# Fitting a minibinder to a JAB1/MPN/MOV34 domain

This site asks a binder to cover a patch of leucines, isoleucines and aromatic rings while also accommodating the charged side chains around its rim. The target is a JAB1/MPN/MOV34 metalloenzyme domain-containing protein from candidate-phyla bacteria, and the binder is a helical, 64-residue minibinder. All structures and binding effects here are computed, not measured, and may be mistaken.

Target sequence: MGSLRIAADLLAAMRAHGEETFPDECCGALLREAGGSLSLRRWTNIQNQLHRDDPEKHPRNARTAYYIDPKELLAVTRELDEAGGAIAALYHSHPDHAAYFSAEDRARAVIEDWDEPIYPDAAYIVLSVMGGEARDIKAFVWDDDAREFVEQDVEADQ

Starting binder: MKIVKTIKRLLRLALALNVDPEEAFEVFVEEAGLTKEEIREILEENFDEFDEEIRRIIKKYLEQ

The two are predicted to dock like this:
Amino acid sequence: MGSLRIAADLLAAMRAHGEETFPDECCGALLREAGGSLSLRRWTNIQNQLHRDDPEKHPRNARTAYYIDPKELLAVTRELDEAGGAIAALYHSHPDHAAYFSAEDRARAVIEDWDEPIYPDAAYIVLSVMGGEARDIKAFVWDDDAREFVEQDVEADQ
Amino acid sequence: MKIVKTIKRLLRLALALNVDPEEAFEVFVEEAGLTKEEIREILEENFDEFDEEIRRIIKKYLEQ
């Protein structure tokens, strides 16, 4: 309840992803496979291209925002539909900032009209990458009683 | 219906990640190889299976 256990190799993969994309934000998912094990999917952050192509619609670049290639979203969707499973977590990095759940992160995670989480059973994971080096990883999970995301410790599960 | 499940999951994921759900939906339609008429029929026949947020996206698409 107070901590999220993730295999050490998946945590290392998240850290590597955040370091590879620095100073841009990375994004991706942990999928729970039909057999119960977790696997990682990296997504491509195309925010820099969108910012260059239409800066009025996309005023922020990838240092402070992410936008996932829709083809990659479709690929994961089809994978889950065909093989079974679920999204266990959604992750992204904060280049040169702490691992906290910002007001913007919450706004993305909640259907504003109903104040309901879009993925009530998924964890939201934030990775801090400071000066190109991965640091803290924190998880945030929806608490129905509090109607809020609450922080959970992230622990490696050998 | 399998295709309805895919549409629901895709659009929910797009919303959660601030990806334009119309853009994600257009990619789906193109890759599924469905005609505009086939997809309109699927959406109209299954409209009640979608929640309110997804219905707004579908209505906007159908009005084009």
């Amino acid at each position: 309840m107070g901590s999220l256990r993730i295999a050490a190799d998946l945590l290392a993969a998240m850290r590597a992803h955040g370091e590879e994309t620095f100073p841009d934000e990375c994004c991706g998912a942990l999928l729970r496979e039909a057999g119960g094990s977790l696997s990682l999917r990296r997504w491509t952050n195309i925010q820099n291209q969108l910012h260059r192509d239409d800066p009025e619609k996309h005023p922020r670049n990838a240092r402070t925002a992410y936008y996932i290639d829709p083809k990659e979203l479709l690929a994961v969707t089809r994978e889950l539909d065909e093989a079974g499973g679920a999204i266990a977590a959604l992750y992204h990095s904060h280049p040169d900032h702490a691992a906290y759940f910002s007001a913007e992160d919450r706004a993305r995670a909640v259907i504003e009209d109903w104040d309901e989480p879009i993925y009530p059973d998924a964890a939201y994971i934030v990775l801090s990458v400071m000066g190109g080096e991965a640091r803290d990883i924190k998880a945030f999970v929806w608490d129905d009683d509090a109607r809020e995301f609450v922080e959970q410790d992230v622990e490696a599960d050998q | 219906m399998k295709i309805v499940k895919t549409i629901k999951r895709l659009l929910r994921l797009a919303l959660a990640l601030n990806v334009d759900p119309e853009e994600a939906f257009e990619v789906f339609v193109e890759e599924a190889g469905l005609t505009k008429e086939e997809i309109r029929e699927i959406l109209e026949e299954n409209f009640d299976e979608f929640d309110e947020e997804i219905r707004r996206i579908i209505k906007k698409y159908l009005e084009q």

Each trial mutates the baseline, meaning the best design so far, and is compared with it.

## Helix 1 and the hydrophobic patch

Trial 1 makes L13F and V27Y. Binder L13, in helix 1, rests against target W43, L73, I87 and Y119, while V27 in helix 2 meets target P70 and K71. With both mutations on the binder, predicted binding is down against the baseline. F13 gains target V76, T77 and L80 but loses W43, binder L10 loses target T77, and Y27 adds target L74. The phenyl ring may fit poorly where leucine sits, though Y27 could share the blame.

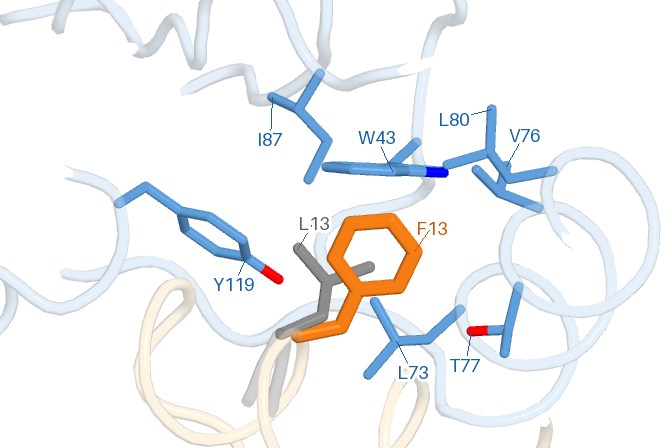
L13F, with the old side chain gray, the new one orange, and target residues including W43, L73 and Y119 blue. Here and below, any dashes link polar atoms that lie close in one sampled model; the text follows the consensus of the predictions, so the two can differ.

Trial 2 pairs the same L13F with A32G, at a helix 2 alanine that only grazes target R78. On a quick pass, the pair seems to hurt predicted binding. G32 stays marginal, and F13 again trades target W43 for T77 and L80. The repeat suggests that leucine suits this spot better, although glycine may also destabilize its helix.

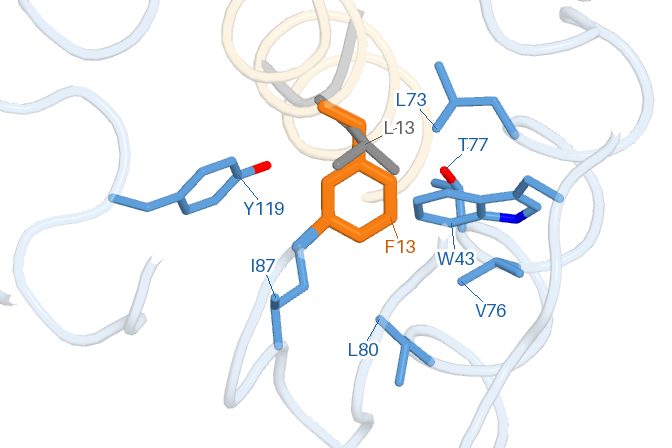
L13F among target W43, T77, L80 and I87.

Trial 3 combines L13F with E31K. Binder E31 lies against target L74 and forms a salt bridge with R78. Relative to the baseline, the pair is predicted to strongly disfavor complex formation. The binder cannot be placed reliably, so there are no new contacts to read. A lysine facing an arginine plausibly adds repulsion to any cost of F13.

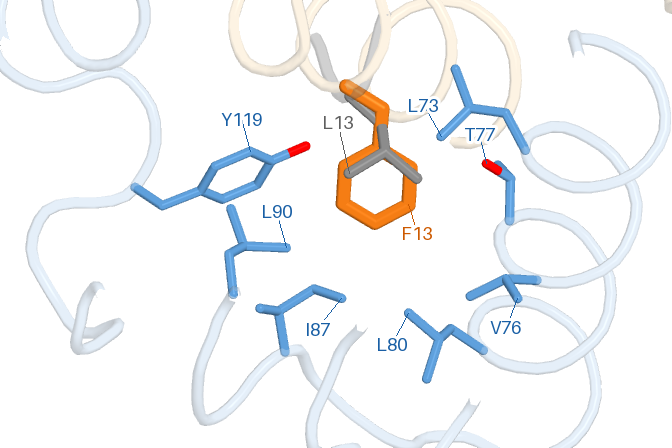
L13F with target L73, I87, L90 and Y119.

## The loop after helix 1 and its neighbors

Trial 4 makes L17I and V19I. Binder L17 contacts target W43, Y66, I68 and L90, and the loop residue V19 contacts target Y67, I68 and L73. From what the model says, these mutations likely diminish binding. I19 keeps the same partners, while I17 exchanges target Y66 for L73. Both remain hydrophobic, so shape is the likelier problem: isoleucine branches closer to the backbone than leucine and is larger than valine.

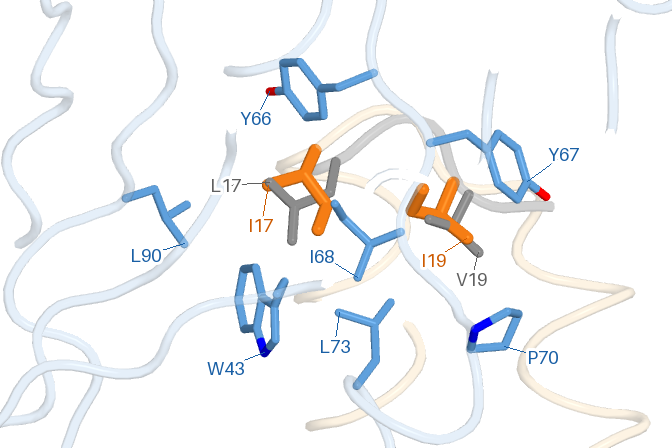
L17I and V19I beside target W43, Y66, Y67, I68 and L73.

Trial 5 makes A16W and V19W. Binder A16 sits against target I118 and Y119, and V19 has the contacts just described. Computed binding is far down on the baseline. No trustworthy arrangement of the complex emerges, but a reasonable guess is that one or both tryptophans are too large for spaces that held small side chains.

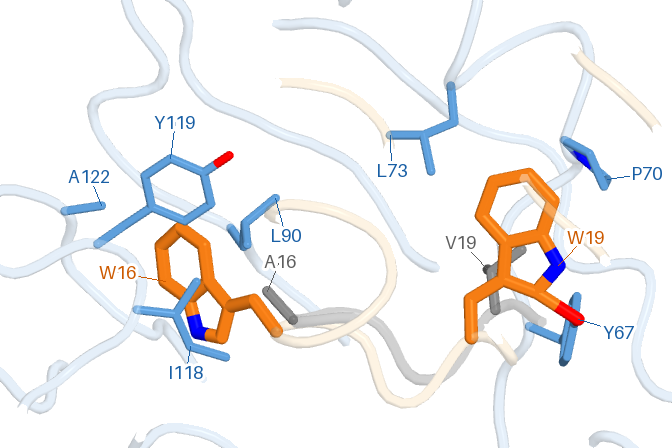
A16W and V19W with target Y67, L73, I118 and Y119.

Trial 6 makes E23Q and F28Y in helix 2, where E23 hydrogen-bonds to target Y67 and F28 touches target L74. At a glance, the prediction looks binding-neutral. Both contacts survive, and binder K5 now touches target D81. An amide can hydrogen-bond in place of a carboxylate and tyrosine keeps the aromatic ring, which probably explains the tolerance.

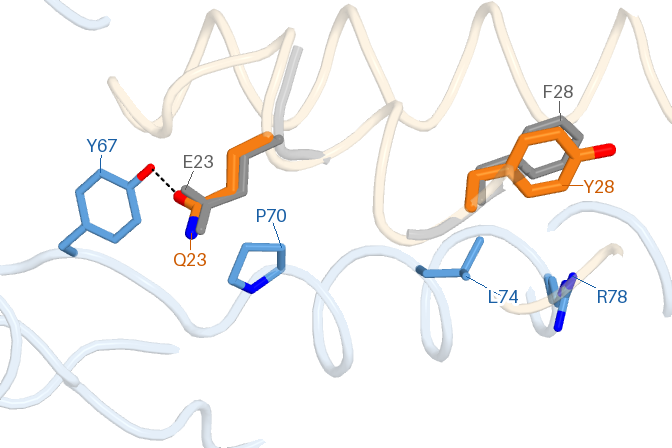
E23Q and F28Y near target Y67, P70, L74 and R78.

Trial 7 makes N18G and E53N. Binder N18, in the loop, leans on target R108, while E53 in helix 4 just brushes target I111. Relative to the baseline, the pair is predicted to strongly favor complex formation, and both mutations are carried forward. G18 only skims target Y67 and R108, while N53 settles against I111. Glycine may ease the turn out of helix 1, and a neutral asparagine may suit a hydrophobic neighbor better than glutamate does. Neither is tested alone, so the credit cannot be assigned.

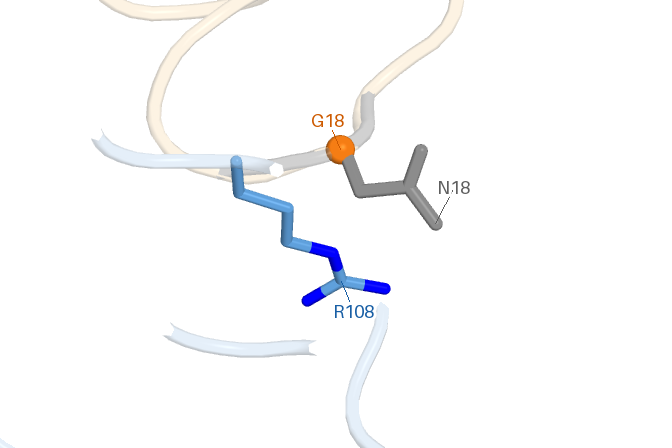
N18G next to target R108.

## The charged rim and positions away from it

Trial 8 makes E31D and K59E. In the new baseline, binder E31 touches target L74 but no longer bridges to R78, and K59 in helix 4 has no consistent target partner. The model says this pair likely enhances binding, and it becomes the baseline. D31 keeps L74 and restores the R78 salt bridge, although binder F28 loses target L74. The shorter acid may position its charge better, but an indirect contribution from K59E is possible.

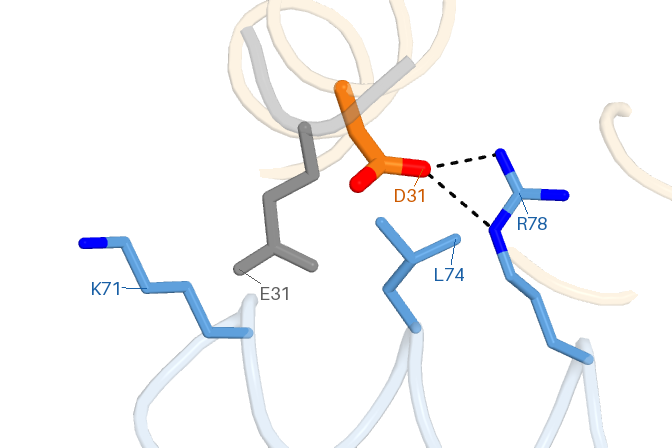
E31D with target K71, L74 and R78.

Trial 9 makes V29A in helix 2 and L34K in the following loop, neither in stable contact with the target. With these on the binder, predicted binding is down. The new residues also stay off the interface, yet binder L10 loses target T77 and binder L17 loses target L90. Meanwhile binder V27, E52 and N53 pick up target L74, W114 and I111, respectively. Removing hydrophobic bulk may disturb the binder's own packing and shift its binding face.

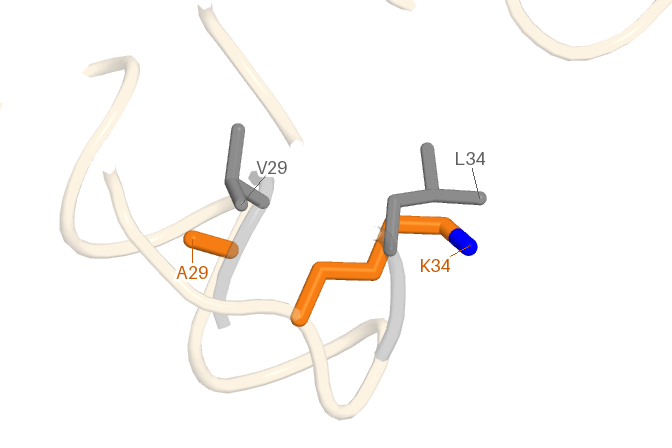
V29A and L34K, with no target residue near enough to draw.

Trial 10 makes E26R in helix 2 and K60R in helix 4, where neither original residue has a lasting target contact. A quick look at the prediction shows little change in binding. The arginines find no steady partner. Binder D20 and E23 lose their salt bridges to target K57, while E23 gains target P70. Those bridges may be worth little, as is common for solvent-exposed ion pairs.

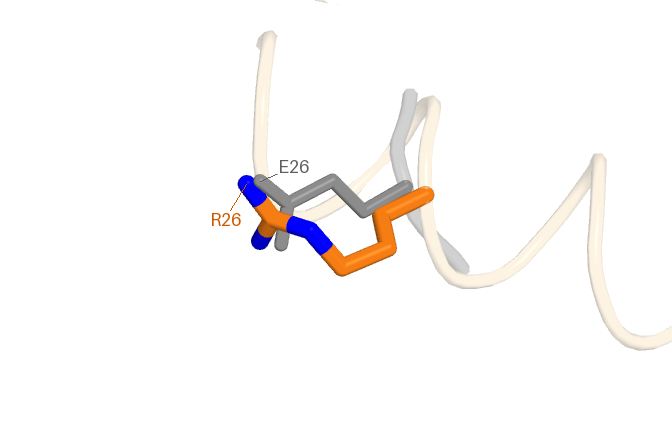
E26R, with no target residue within drawing range.

Trial 11 makes L43Y and E44D at binder helix 3 positions that lie off the interface. Relative to the baseline, modelled complex formation seems unaffected. Neither replacement engages the target, and binder D20 again loses target K57, further suggesting that this bridge is dispensable.

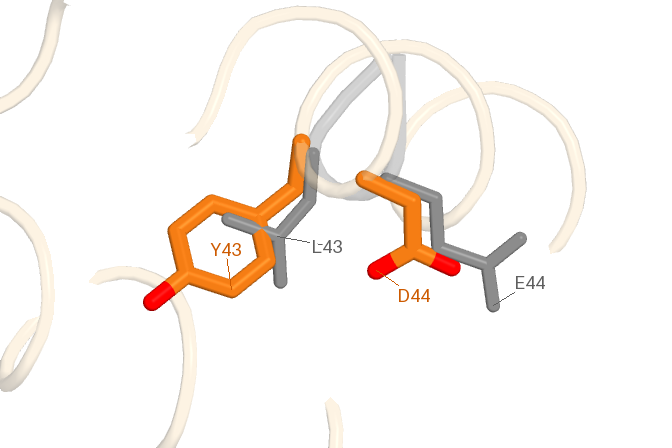
Binder mutations L43Y and E44D, with no target residue close enough to show.

## Along the face of helices 1 and 2

Trial 12 makes K5R and I57V. Binder K5 in helix 1 scarcely reaches target D81, and binder I57 in helix 4 has no regular target contact. According to the model, the pair likely has no effect on binding. R5 forms a salt bridge with D81, and binder R9 gains a hydrogen bond to the backbone of target L80. However, R9 loses target T77 and binder D20 loses target K57, while V57 stays uninvolved. The changes may cancel, or each may simply be small.

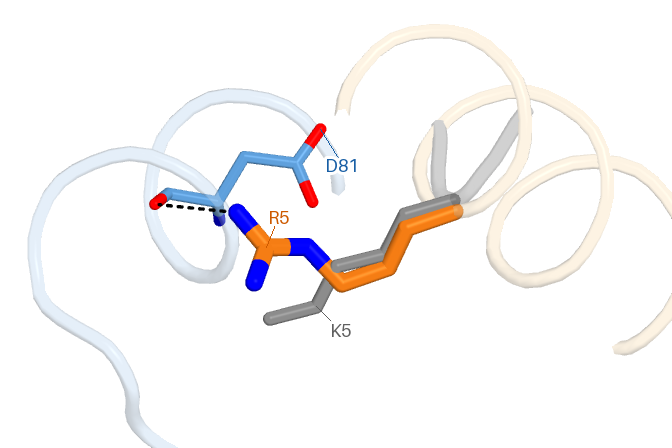
K5R beside target D81.

Trial 13 makes L10Y and G18I. Binder L10 lies across target L73, L74 and T77, and G18 lightly touches target Y67 and R108. Predicted binding falls far below the baseline. Y10 keeps its partners and adds a hydrogen bond to the backbone of target P70, I18 contacts target Y66 and R108, and binder R12 gains target Y119. Yet binder L17 loses target L73, and V19 loses target P70. The tyrosine may displace its neighbors, or isoleucine may strain a turn that suits glycine.

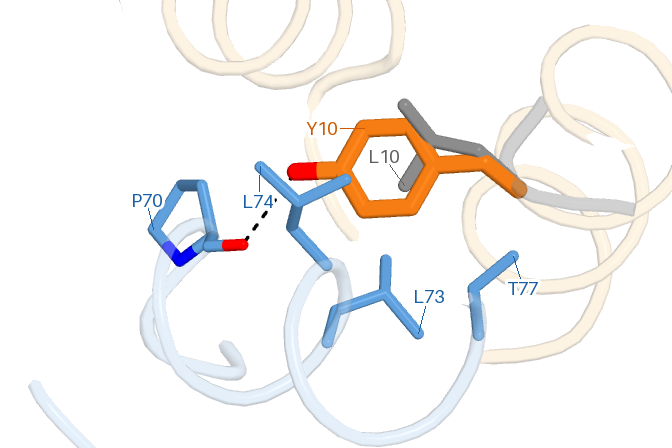
L10Y with target P70, L73, L74 and T77.

Trial 14 makes R12K and A32T. Binder R12 rests on target I118, and A32 is at the fringe of target R78. On a quick pass, the computed result seems binding-neutral. K12 and T32 reproduce those contacts, probably because lysine offers a similar aliphatic stem and position 32 hardly participates.

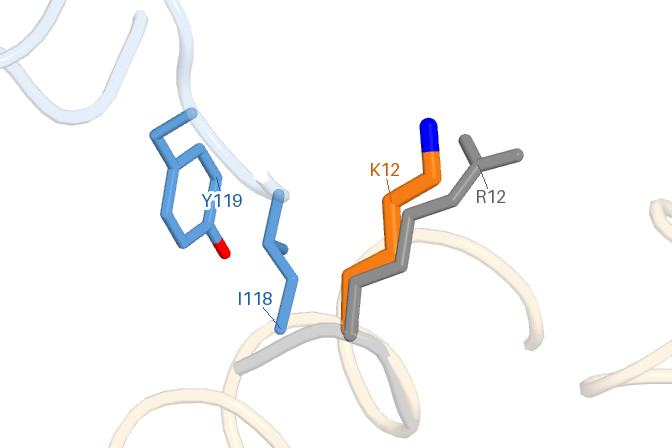
R12K near target I118 and Y119.

Trial 15 makes V19A and D31T. Binder V19 now nestles among target Y67, I68, P70 and L73, while D31 touches target L74 and pairs with R78. Relative to the baseline, these mutations are expected to strongly disfavor complex formation. A19 retains only Y67, T31 keeps L74 without the salt bridge, and binder L17 loses target L73. New contacts from binder F28 to target L74 and binder E52 to target W114 apparently do not compensate. The lost packing, the lost charge or both could be responsible.

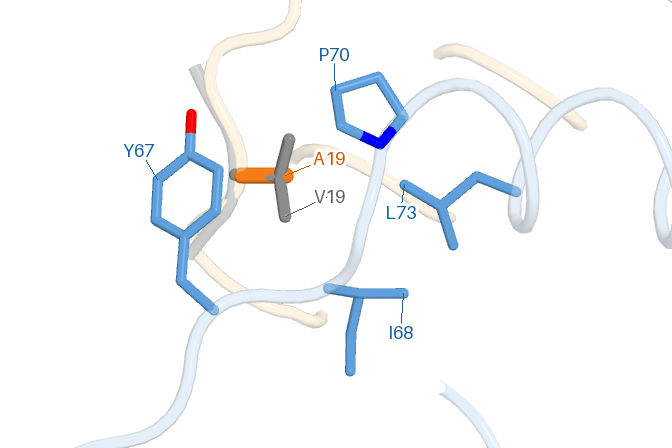
V19A among target Y67, I68, P70 and L73.

Trial 16 makes T6N and D51W. Binder T6 in helix 1 hydrogen-bonds to target D81, and the loop residue D51 has no settled target contact. From what the model says, binding likely diminishes sharply. N6 loses the hydrogen bond and hardly reaches D81, while W51 lands on target I111. The missing bond may matter, or tryptophan may upset a loop that suits aspartate.

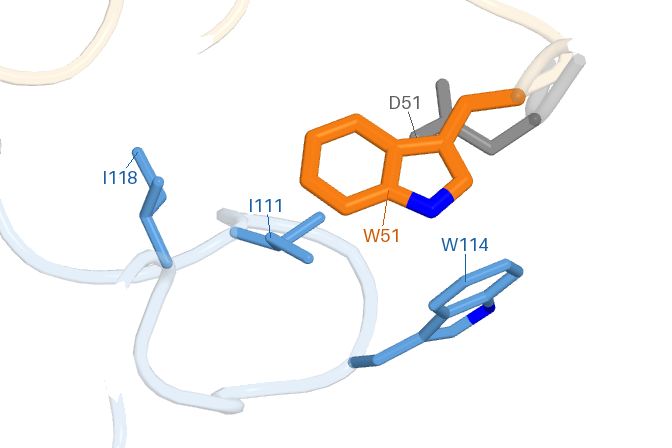
D51W with target I111, W114 and I118.

## What this target wants from a binder

The best design overall comes from trial 8 and carries N18G, E31D, E53N and K59E. Its predicted binding is far better than that of the start, and its interface is modelled with confidence.

Final binder: MKIVKTIKRLLRLALALGVDPEEAFEVFVEDAGLTKEEIREILEENFDEFDENIRRIIEKYLEQ

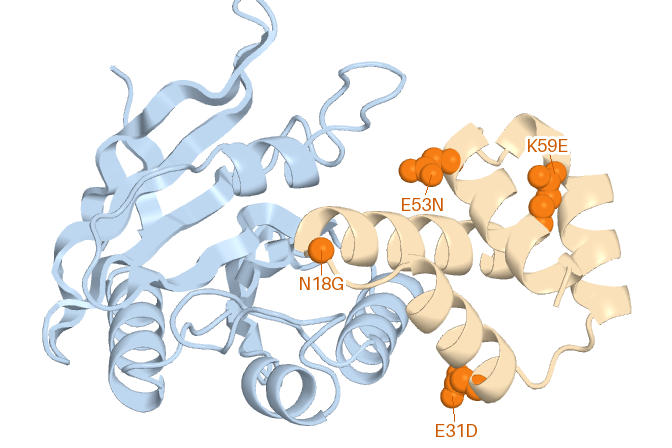
The whole final complex, with the target pale blue, the binder pale orange, and side chains that differ from the start as orange spheres.

The predictions favor a closely fitted aliphatic center: binder L10, L13, A16, L17 and V19 covering the target surface around W43, I68, L73 and Y119. Every trial that alters this group lowers predicted binding, whether it adds a ring, changes the branching or trims a side chain. Because mutations come in pairs, the individual preferences remain inferences.

At the rim, the favored design has an acid at binder position 31 facing target R78, with binder T6 and R9 engaging target D81. Binder D20 and E23 hydrogen-bond to target Y67, and binder V27 covers target P70 and K71. The predictions also favor glycine at binder position 18 together with asparagine at 53.

Conservative changes at binder positions 5, 12, 23 and 28 appear tolerated, and the salt bridges to target K57 look optional. The predictions argue against aromatic bulk in the center, removing the acid at 31, and stripping hydrophobic bulk from binder V29 and L34 together. An added contact is not enough to recommend a mutation, so check what its neighbors lose.